Engineer: The target is phage tail protein E from Enterobacterales.

Target sequence: MDYPANTTVVTLSRPFTINGKTVTEITLREPTVRDKLMYEKSAGGTMEKESLMIASLCGVNQADLLLLPAYDYDQLVGAFNRFLLPPVDRPKSSS

Starting minibinder: SEYLEPMYSFDVDVTYTDEDGEKEGTVYANVFQDEDGKFYSNSVMLDAEDYGVTEKQLDPDKKYDTEEEFKAYVKEEMEKYLNQ

A model of the two together, with the target as the first chain:
Amino acid sequence: MDYPANTTVVTLSRPFTINGKTVTEITLREPTVRDKLMYEKSAGGTMEKESLMIASLCGVNQADLLLLPAYDYDQLVGAFNRFLLPPVDRPKSSS
Amino acid sequence: SEYLEPMYSFDVDVTYTDEDGEKEGTVYANVFQDEDGKFYSNSVMLDAEDYGVTEKQLDPDKKYDTEEEFKAYVKEEMEKYLNQ
């Protein structure tokens, strides 16, 4: 693919350390059918499969993602779900 | 004045050998491009016949000038892992 993926930026409720860096935002890319297939093929309970897919969409390690406050994790899931809406129905992301 | 790194996604086919012969897998990666235009990733998803779908960490300090060079690096690293 010769151009950047479609993404959205999620602002965290507080700074967090991911990959040794302090961040205040996490970027999540638009999921593809391949991402949904990988979700179906991965092992574990629903939360384990979901967090692995979300981690992949964010380009972060699953272990780091699991340490986020639950509110911030739910924001990432919300961003994922908004990408599943038709583009005309998607709300603008907040800063 | 933080630079927000663009994100790319790609896949690359891998092969490995076990007692049953040659087998196949696919690596799916989200790749960042930094301010110097170099490509890197923190981790990839490995979908391989005997392993299912697993996360494999990469060294984010290993950066490459082109997407093609980065793909080759990922293929090489994952095939080394699979052929152990």

Analyst: All the structures and outcomes here are computational predictions, not measurements.

Engineer: What does Y8F+M45W do to the starting binder?

Analyst: It ranks far worse. Binder Y8, on the first strand, rests against target Y3 and P4, while binder M45, on the fourth, lies against the target's helical residues M38, L52 and S56. The variant has no reliable placement, so either the missing hydroxyl or the bulky tryptophan could be responsible.

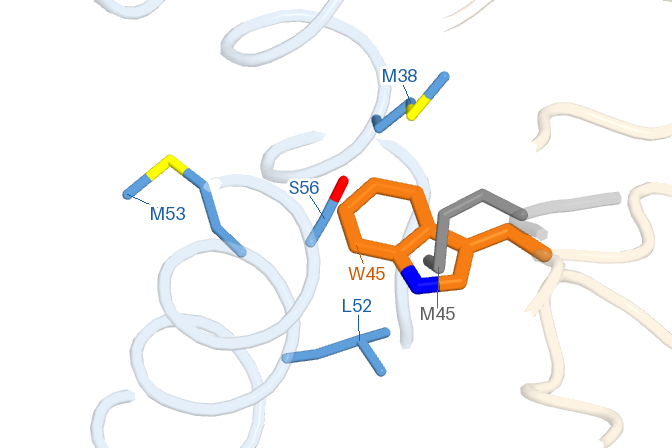
M45W is shown with target M38, L52, M53 and S56, the old side chain in gray, the new in orange and the target residues in blue. Here and below, any dashes link polar atoms that lie close in one sampled model; the discussion ignores those that don't recur across predictions.

Engineer: How about M7R+Y8Q?

Analyst: Predicted affinity is much lower. Binder M7 makes a backbone hydrogen bond with target A5 and touches target T27, R29 and C58. Making both M7 and Y8 strongly polar may spoil the first strand's packing, but the model cannot settle on a bound arrangement.

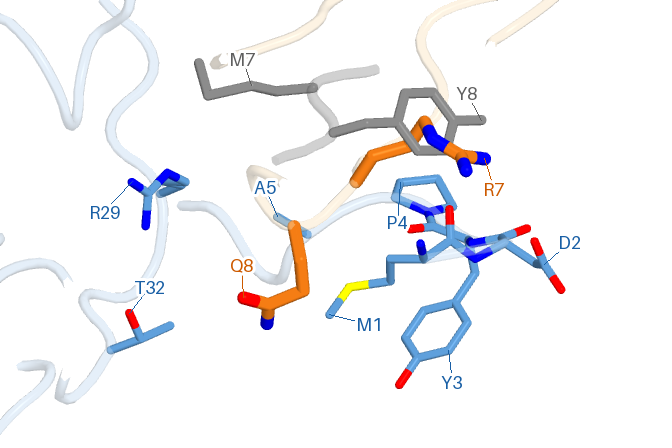
M7R+Y8Q is laid onto the earlier design's pose, with target M1, D2, Y3, P4, A5, R29 and T32.

Engineer: And E2N+Y28M?

Analyst: That comes out ahead in the prediction and becomes the running best. Binder position 2, in a loop, has no consistent contact either way, and M28, on the second strand, meets target R34 and M38 as the tyrosine does. Binder P60 gains contact with target N19, while binder M7 and N30 lose packing against target T27 and R29, respectively. Flexible methionine may fit better, but the trial doesn't separate the mutations.

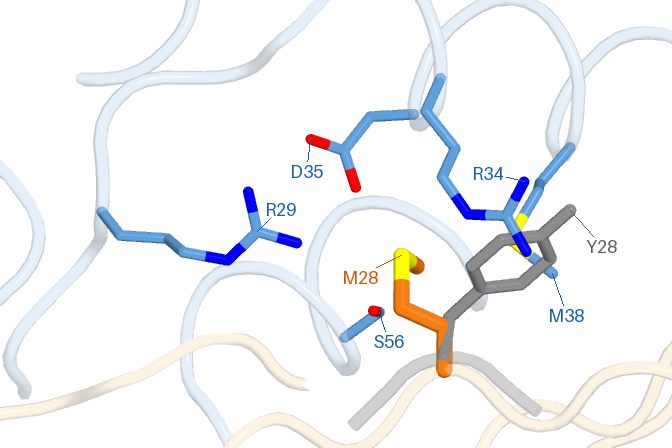
Y28M is shown with target R29, R34, D35, M38 and S56.

Engineer: With both carried forward, what does L4Y do?

Analyst: It is predicted to weaken binding. Binder L4, in a loop, sits against target V9, whereas tyrosine only grazes target T27. Losing that small hydrophobic contact probably explains the drop.

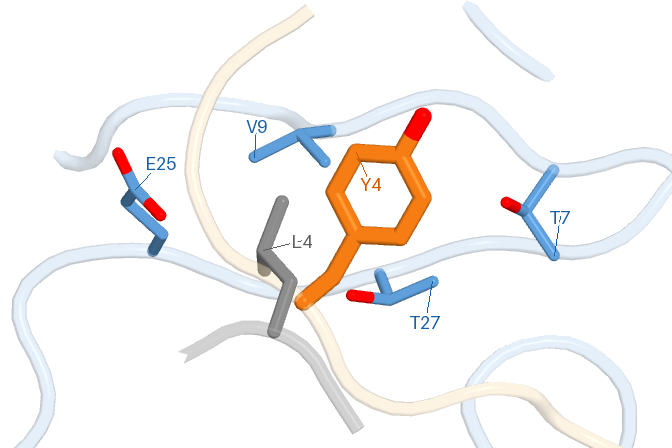
L4Y is shown with target T7, V9, E25 and T27.

Engineer: What about L4K at the same spot?

Analyst: It also ranks worse than the running best. Lysine trades the contact with target V9 for a salt bridge to target E25, and binder P60 leaves target N19. The new charge pair apparently doesn't repay the lost packing.

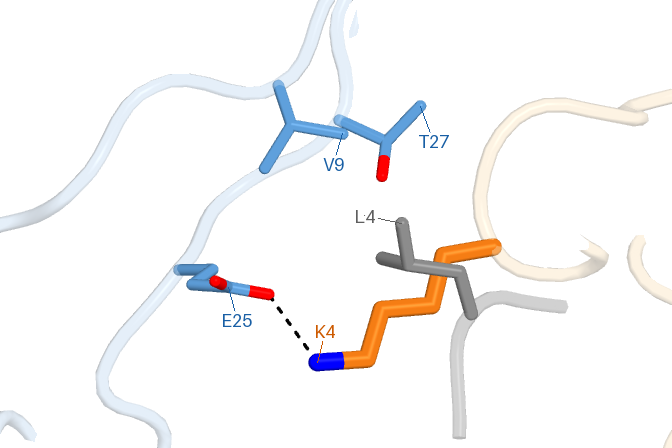
L4K appears beside target V9, E25 and T27.

Engineer: How does M7H+M28Y fare?

Analyst: It falls far behind in the prediction. Histidine hydrogen-bonds to the backbone of target L57, giving up methionine's backbone bond to A5 and its packing against R29 and C58. The restored tyrosine still meets target R34 and M38. Binder N2 now pairs with target T24 and E25, and binder E5 with target K21, while binder P6 and P60 lose their contacts. This suggests the binder's N-terminal stretch shifts, though either mutation could contribute to the loss.

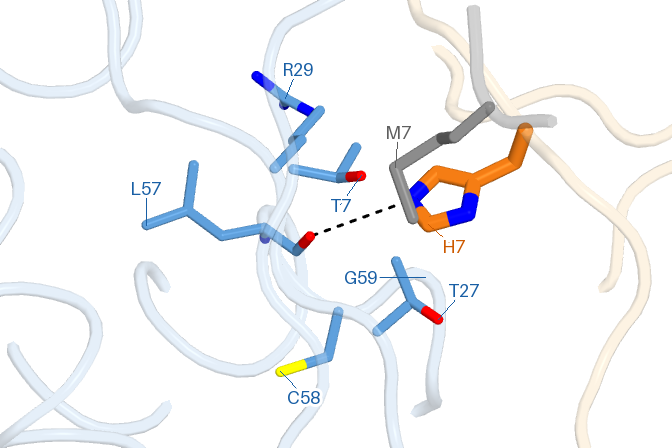
M7H is shown with target T7, T27, R29, L57, C58 and G59.

Engineer: What happens with M7W+S9E?

Analyst: The variant is predicted to bind much more weakly. Binder S9, on the first strand, only brushes target R29, whereas glutamate forms salt bridges with R29 and R34. Tryptophan keeps contact with target R29 but loses A5 and C58. Binder Y3 gains a backbone hydrogen bond to target K21, yet binder P6, N30 and Q57 lose contacts with target P4, S56 and N61, respectively. Those losses seem to outweigh the gains.

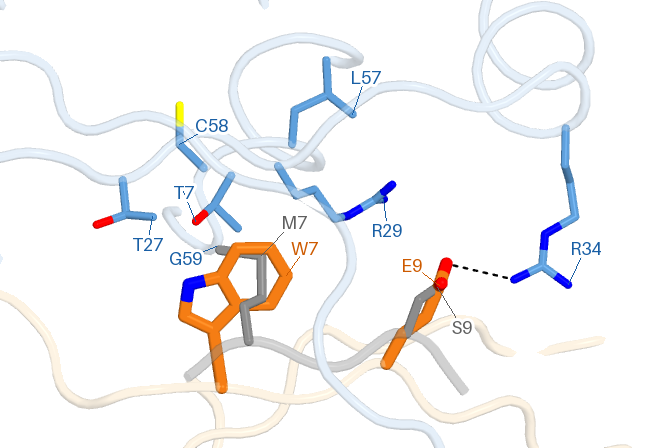
M7W+S9E appears with target T7, T27, R29, R34, L57, C58 and G59.

Engineer: And Y8V+E67M?

Analyst: It ranks far worse, with no dependable bound structure. Valine may be too short to cover target Y3 and P4 as tyrosine does. Binder E67, in the helix, has no stable target contact in the running best, but its mutation could still matter.

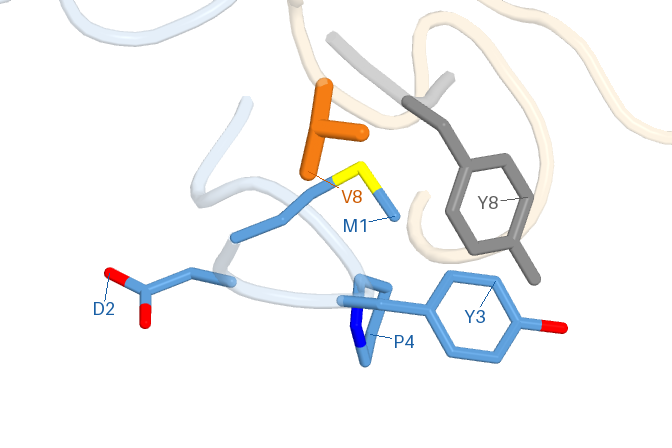
Y8V is shown with target M1, D2, Y3 and P4.

Engineer: What does D11G+F32V give?

Analyst: Predicted affinity is far lower. Binder D11, on the first strand, forms a salt bridge with target R34, which glycine hardly reaches. Binder F32, on the second, lies over target G59, and valine loses that contact. Binder M7 regains target T27, but binder E55 and P60 lose packing against target Q62 and N19. Each mutation removes an interaction, so both may share the cost.

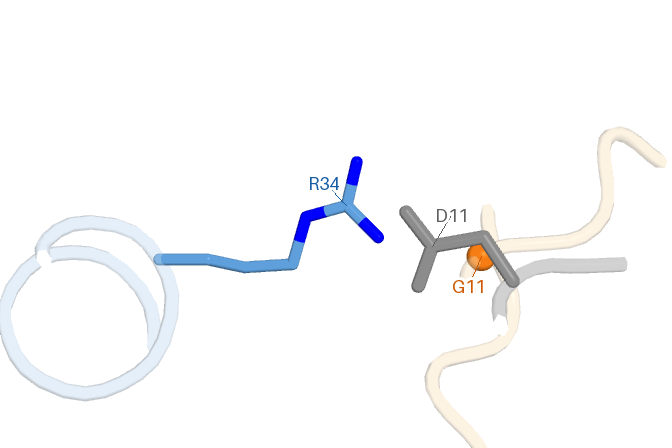
D11G is shown beside target R34.

Engineer: How about E55W+E67K?

Analyst: That pair is predicted to weaken binding greatly. Binder E55, on the fifth strand, fits against target L52, N61 and Q62 and hydrogen-bonds to the Q62 backbone. Tryptophan's side chain cannot accept that bond and may crowd the site. Still, the variant's placement is uncertain, and the charge reversal at 67 comes with it.

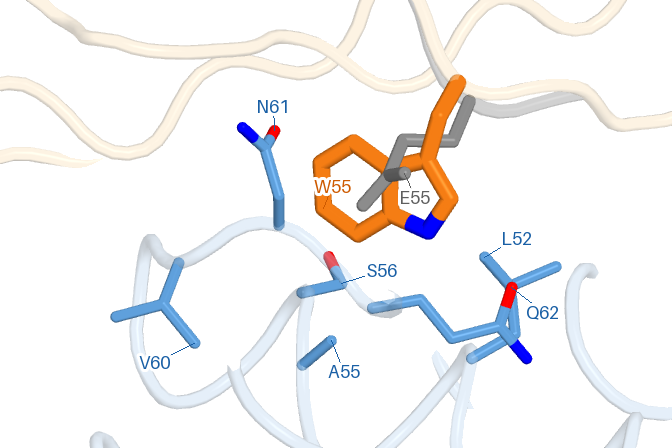
E55W appears among target L52, A55, S56, V60, N61 and Q62.

Engineer: What about D47N alone?

Analyst: It comes out far behind in the prediction, with no convincing docked position. Binder D47, on the fourth strand, makes a salt bridge with target K41. Asparagine has nearly the same shape but is neutral, which suggests the charge itself matters.

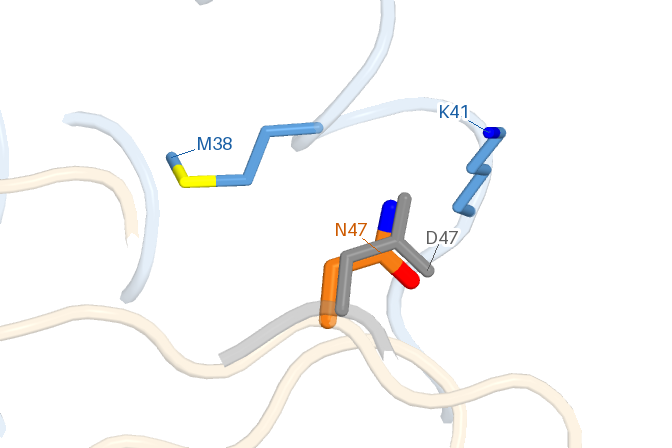
D47N is shown with target M38 and K41.

Engineer: And N30D+M45N?

Analyst: It ranks much worse. Binder N30, on the second strand, hydrogen-bonds to target R29 and S56, including the S56 backbone, and aspartate lacks its amide donor. Asparagine at 45 removes a hydrophobic side chain facing target M38 and L52. Either could hurt, and there is no trustworthy model of the complex to tell them apart.

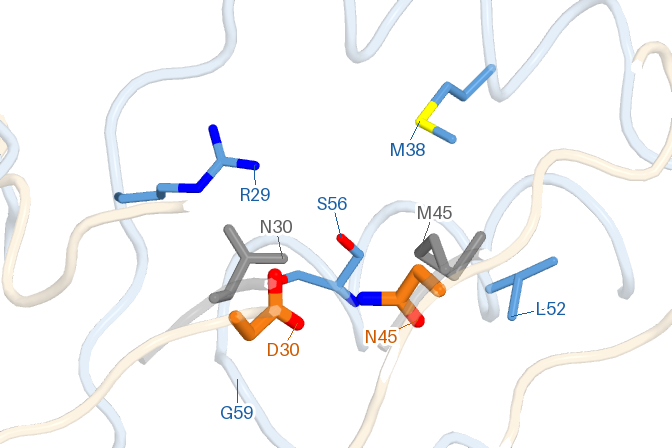
N30D+M45N is laid onto the earlier design's pose, with target R29, M38, L52, S56 and G59.

Engineer: Where does L4Y+Y8A land?

Analyst: Far behind the running best in the prediction. Tyrosine at 4 finds no lasting contact, and alanine at 8 touches target M1 and Y3 but loses P4. Binder P6, N30 and P60 also lose contacts with target P4, S56 and N19, respectively. Since L4Y alone costs less, removing the ring at 8 probably adds to the damage.

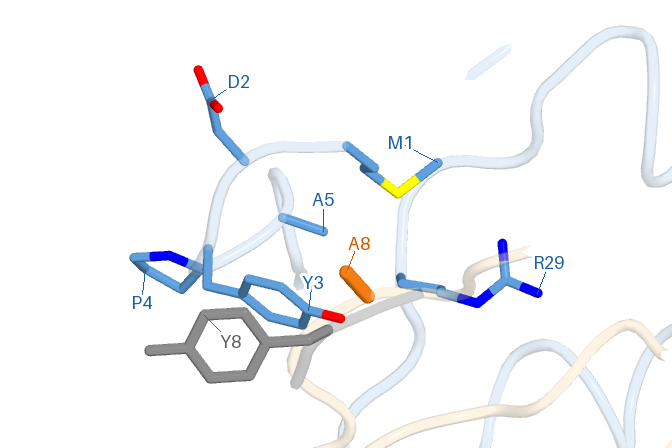
Y8A is shown with target M1, D2, Y3, P4, A5 and R29.

Engineer: What does N42Q+K56L do?

Analyst: Predicted affinity is about the same, and the running best stays. Binder N42, in a loop, hydrogen-bonds to target N19 and the G59 backbone, while glutamine keeps only the N19 bond. Binder position 56, on the fifth strand, has no regular partner either way. The G59 bond therefore looks dispensable, at least in this pairing.

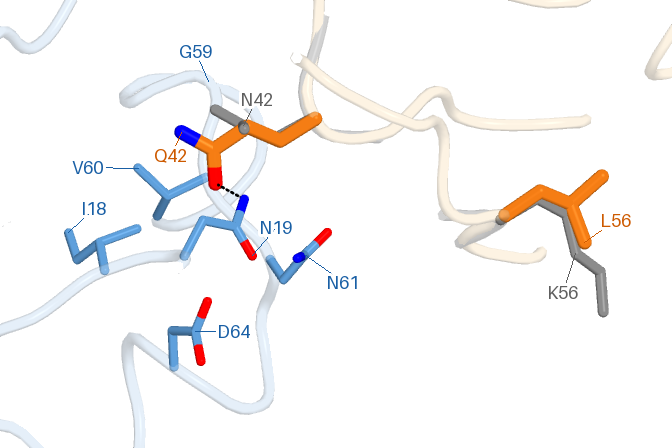
N42Q+K56L appears with target I18, N19, G59, V60, N61 and D64.

Engineer: How does D11K+E67D compare?

Analyst: It is predicted to bind far more weakly and cannot be placed with confidence. Lysine puts a positive charge where binder D11 pairs with target R34, so repulsion is plausible, although the conservative mutation at 67 isn't ruled out.

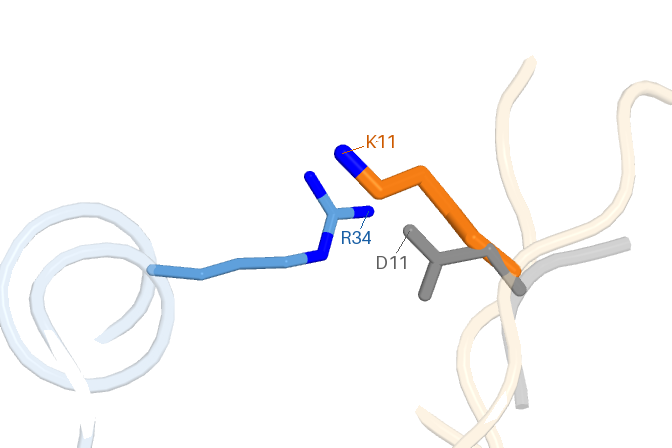
D11K is laid onto the earlier design's pose beside target R34.

Engineer: And V53Q?

Analyst: It ranks far worse. Binder V53, on the fifth strand, nestles against target M38, K41 and S42. Glutamine is longer and polar, so it may not fit there, but the complex is too uncertain to show its contacts.

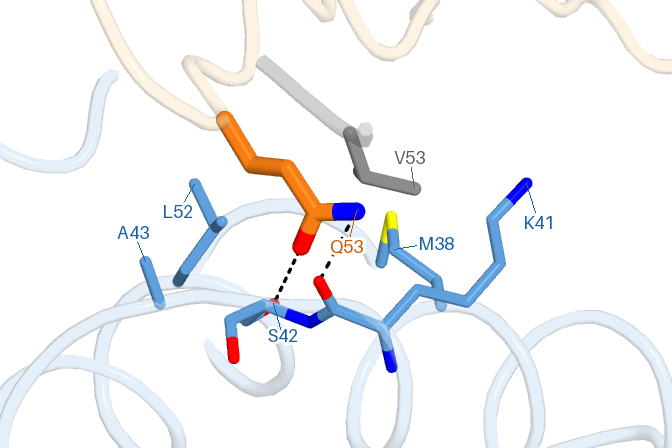
V53Q is shown with target M38, K41, S42, A43 and L52.

Engineer: What about S9I?

Analyst: It is predicted to bind much more tightly and becomes the running best. Where serine only skims target R29, isoleucine packs against it. Arginine has a hydrocarbon stem that can accept nonpolar contact, and isoleucine's branched side chain also suits a strand. Both may contribute.

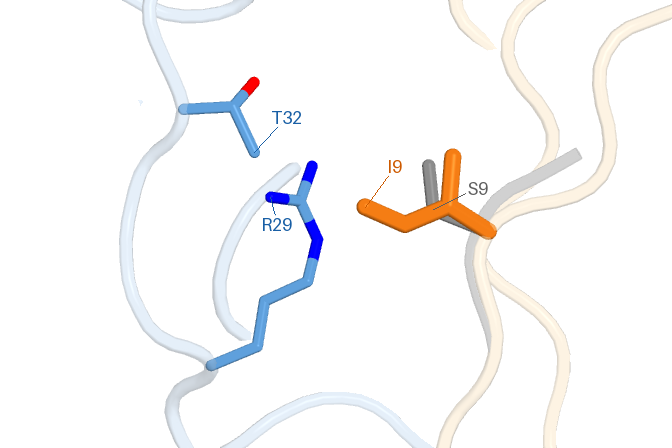
S9I is shown with target R29 and T32.

Engineer: With I9 in place, what does F32R do?

Analyst: Predicted affinity is lower, so it isn't kept. Arginine hydrogen-bonds to the backbone of target C58, and binder S43 gains a bond to target N61, but the ring's contact with target G59 disappears. Glycine leaves the backbone exposed, and a flat ring seems to suit that surface better.

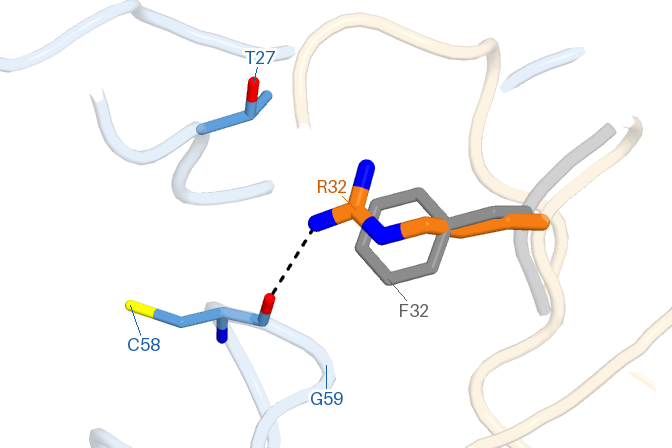
F32R appears beside target T27, C58 and G59.

Engineer: Which design is best overall?

Analyst: The one carrying E2N+S9I+Y28M, which ranks far better than the start and has a confidently predicted interface.

Its sequence: SNYLEPMYIFDVDVTYTDEDGEKEGTVMANVFQDEDGKFYSNSVMLDAEDYGVTEKQLDPDKKYDTEEEFKAYVKEEMEKYLNQ

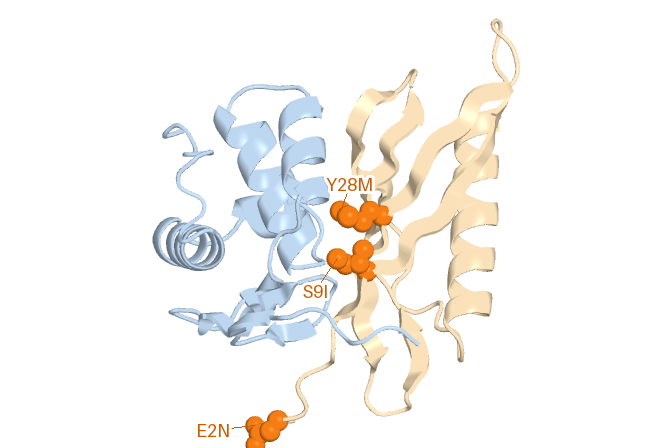
The whole final complex shows the target in pale blue and the binder in pale orange, with side chains that differ from the start as orange spheres.

Engineer: What does this target want from a binder?

Analyst: The predictions favor fitted nonpolar contacts alongside specific charge pairs. The clearest evidence comes from single mutations: binder I9 against target R29, a compact V53 against target M38, K41 and S42, and a negative D47 opposite target K41. Binder L4 on target V9 and the F32 ring on target G59 also help, with smaller effects.

Paired mutations give less certain support for the rest. They favor flexible methionines at binder positions 7, 28 and 45, with M7 keeping its backbone bond to target A5, and tyrosine at 8 over target Y3 and P4. Among the binder's polar residues, they favor an acidic D11 facing target R34, the N30 amide bonding to target R29 and S56, and E55 reaching the target's Q62 backbone. Binder positions 42 and 56 appear to tolerate some change.

The predictions disfavor removing the negative charges that face target K41 and R34, shrinking binder Y8, or trading nonpolar packing for polar side chains, even when a new salt bridge or hydrogen bond forms. Extra bulk is no safe substitute either: the variants with tryptophan at binder position 7, 45 or 55 all rank far worse, though each carries a second mutation.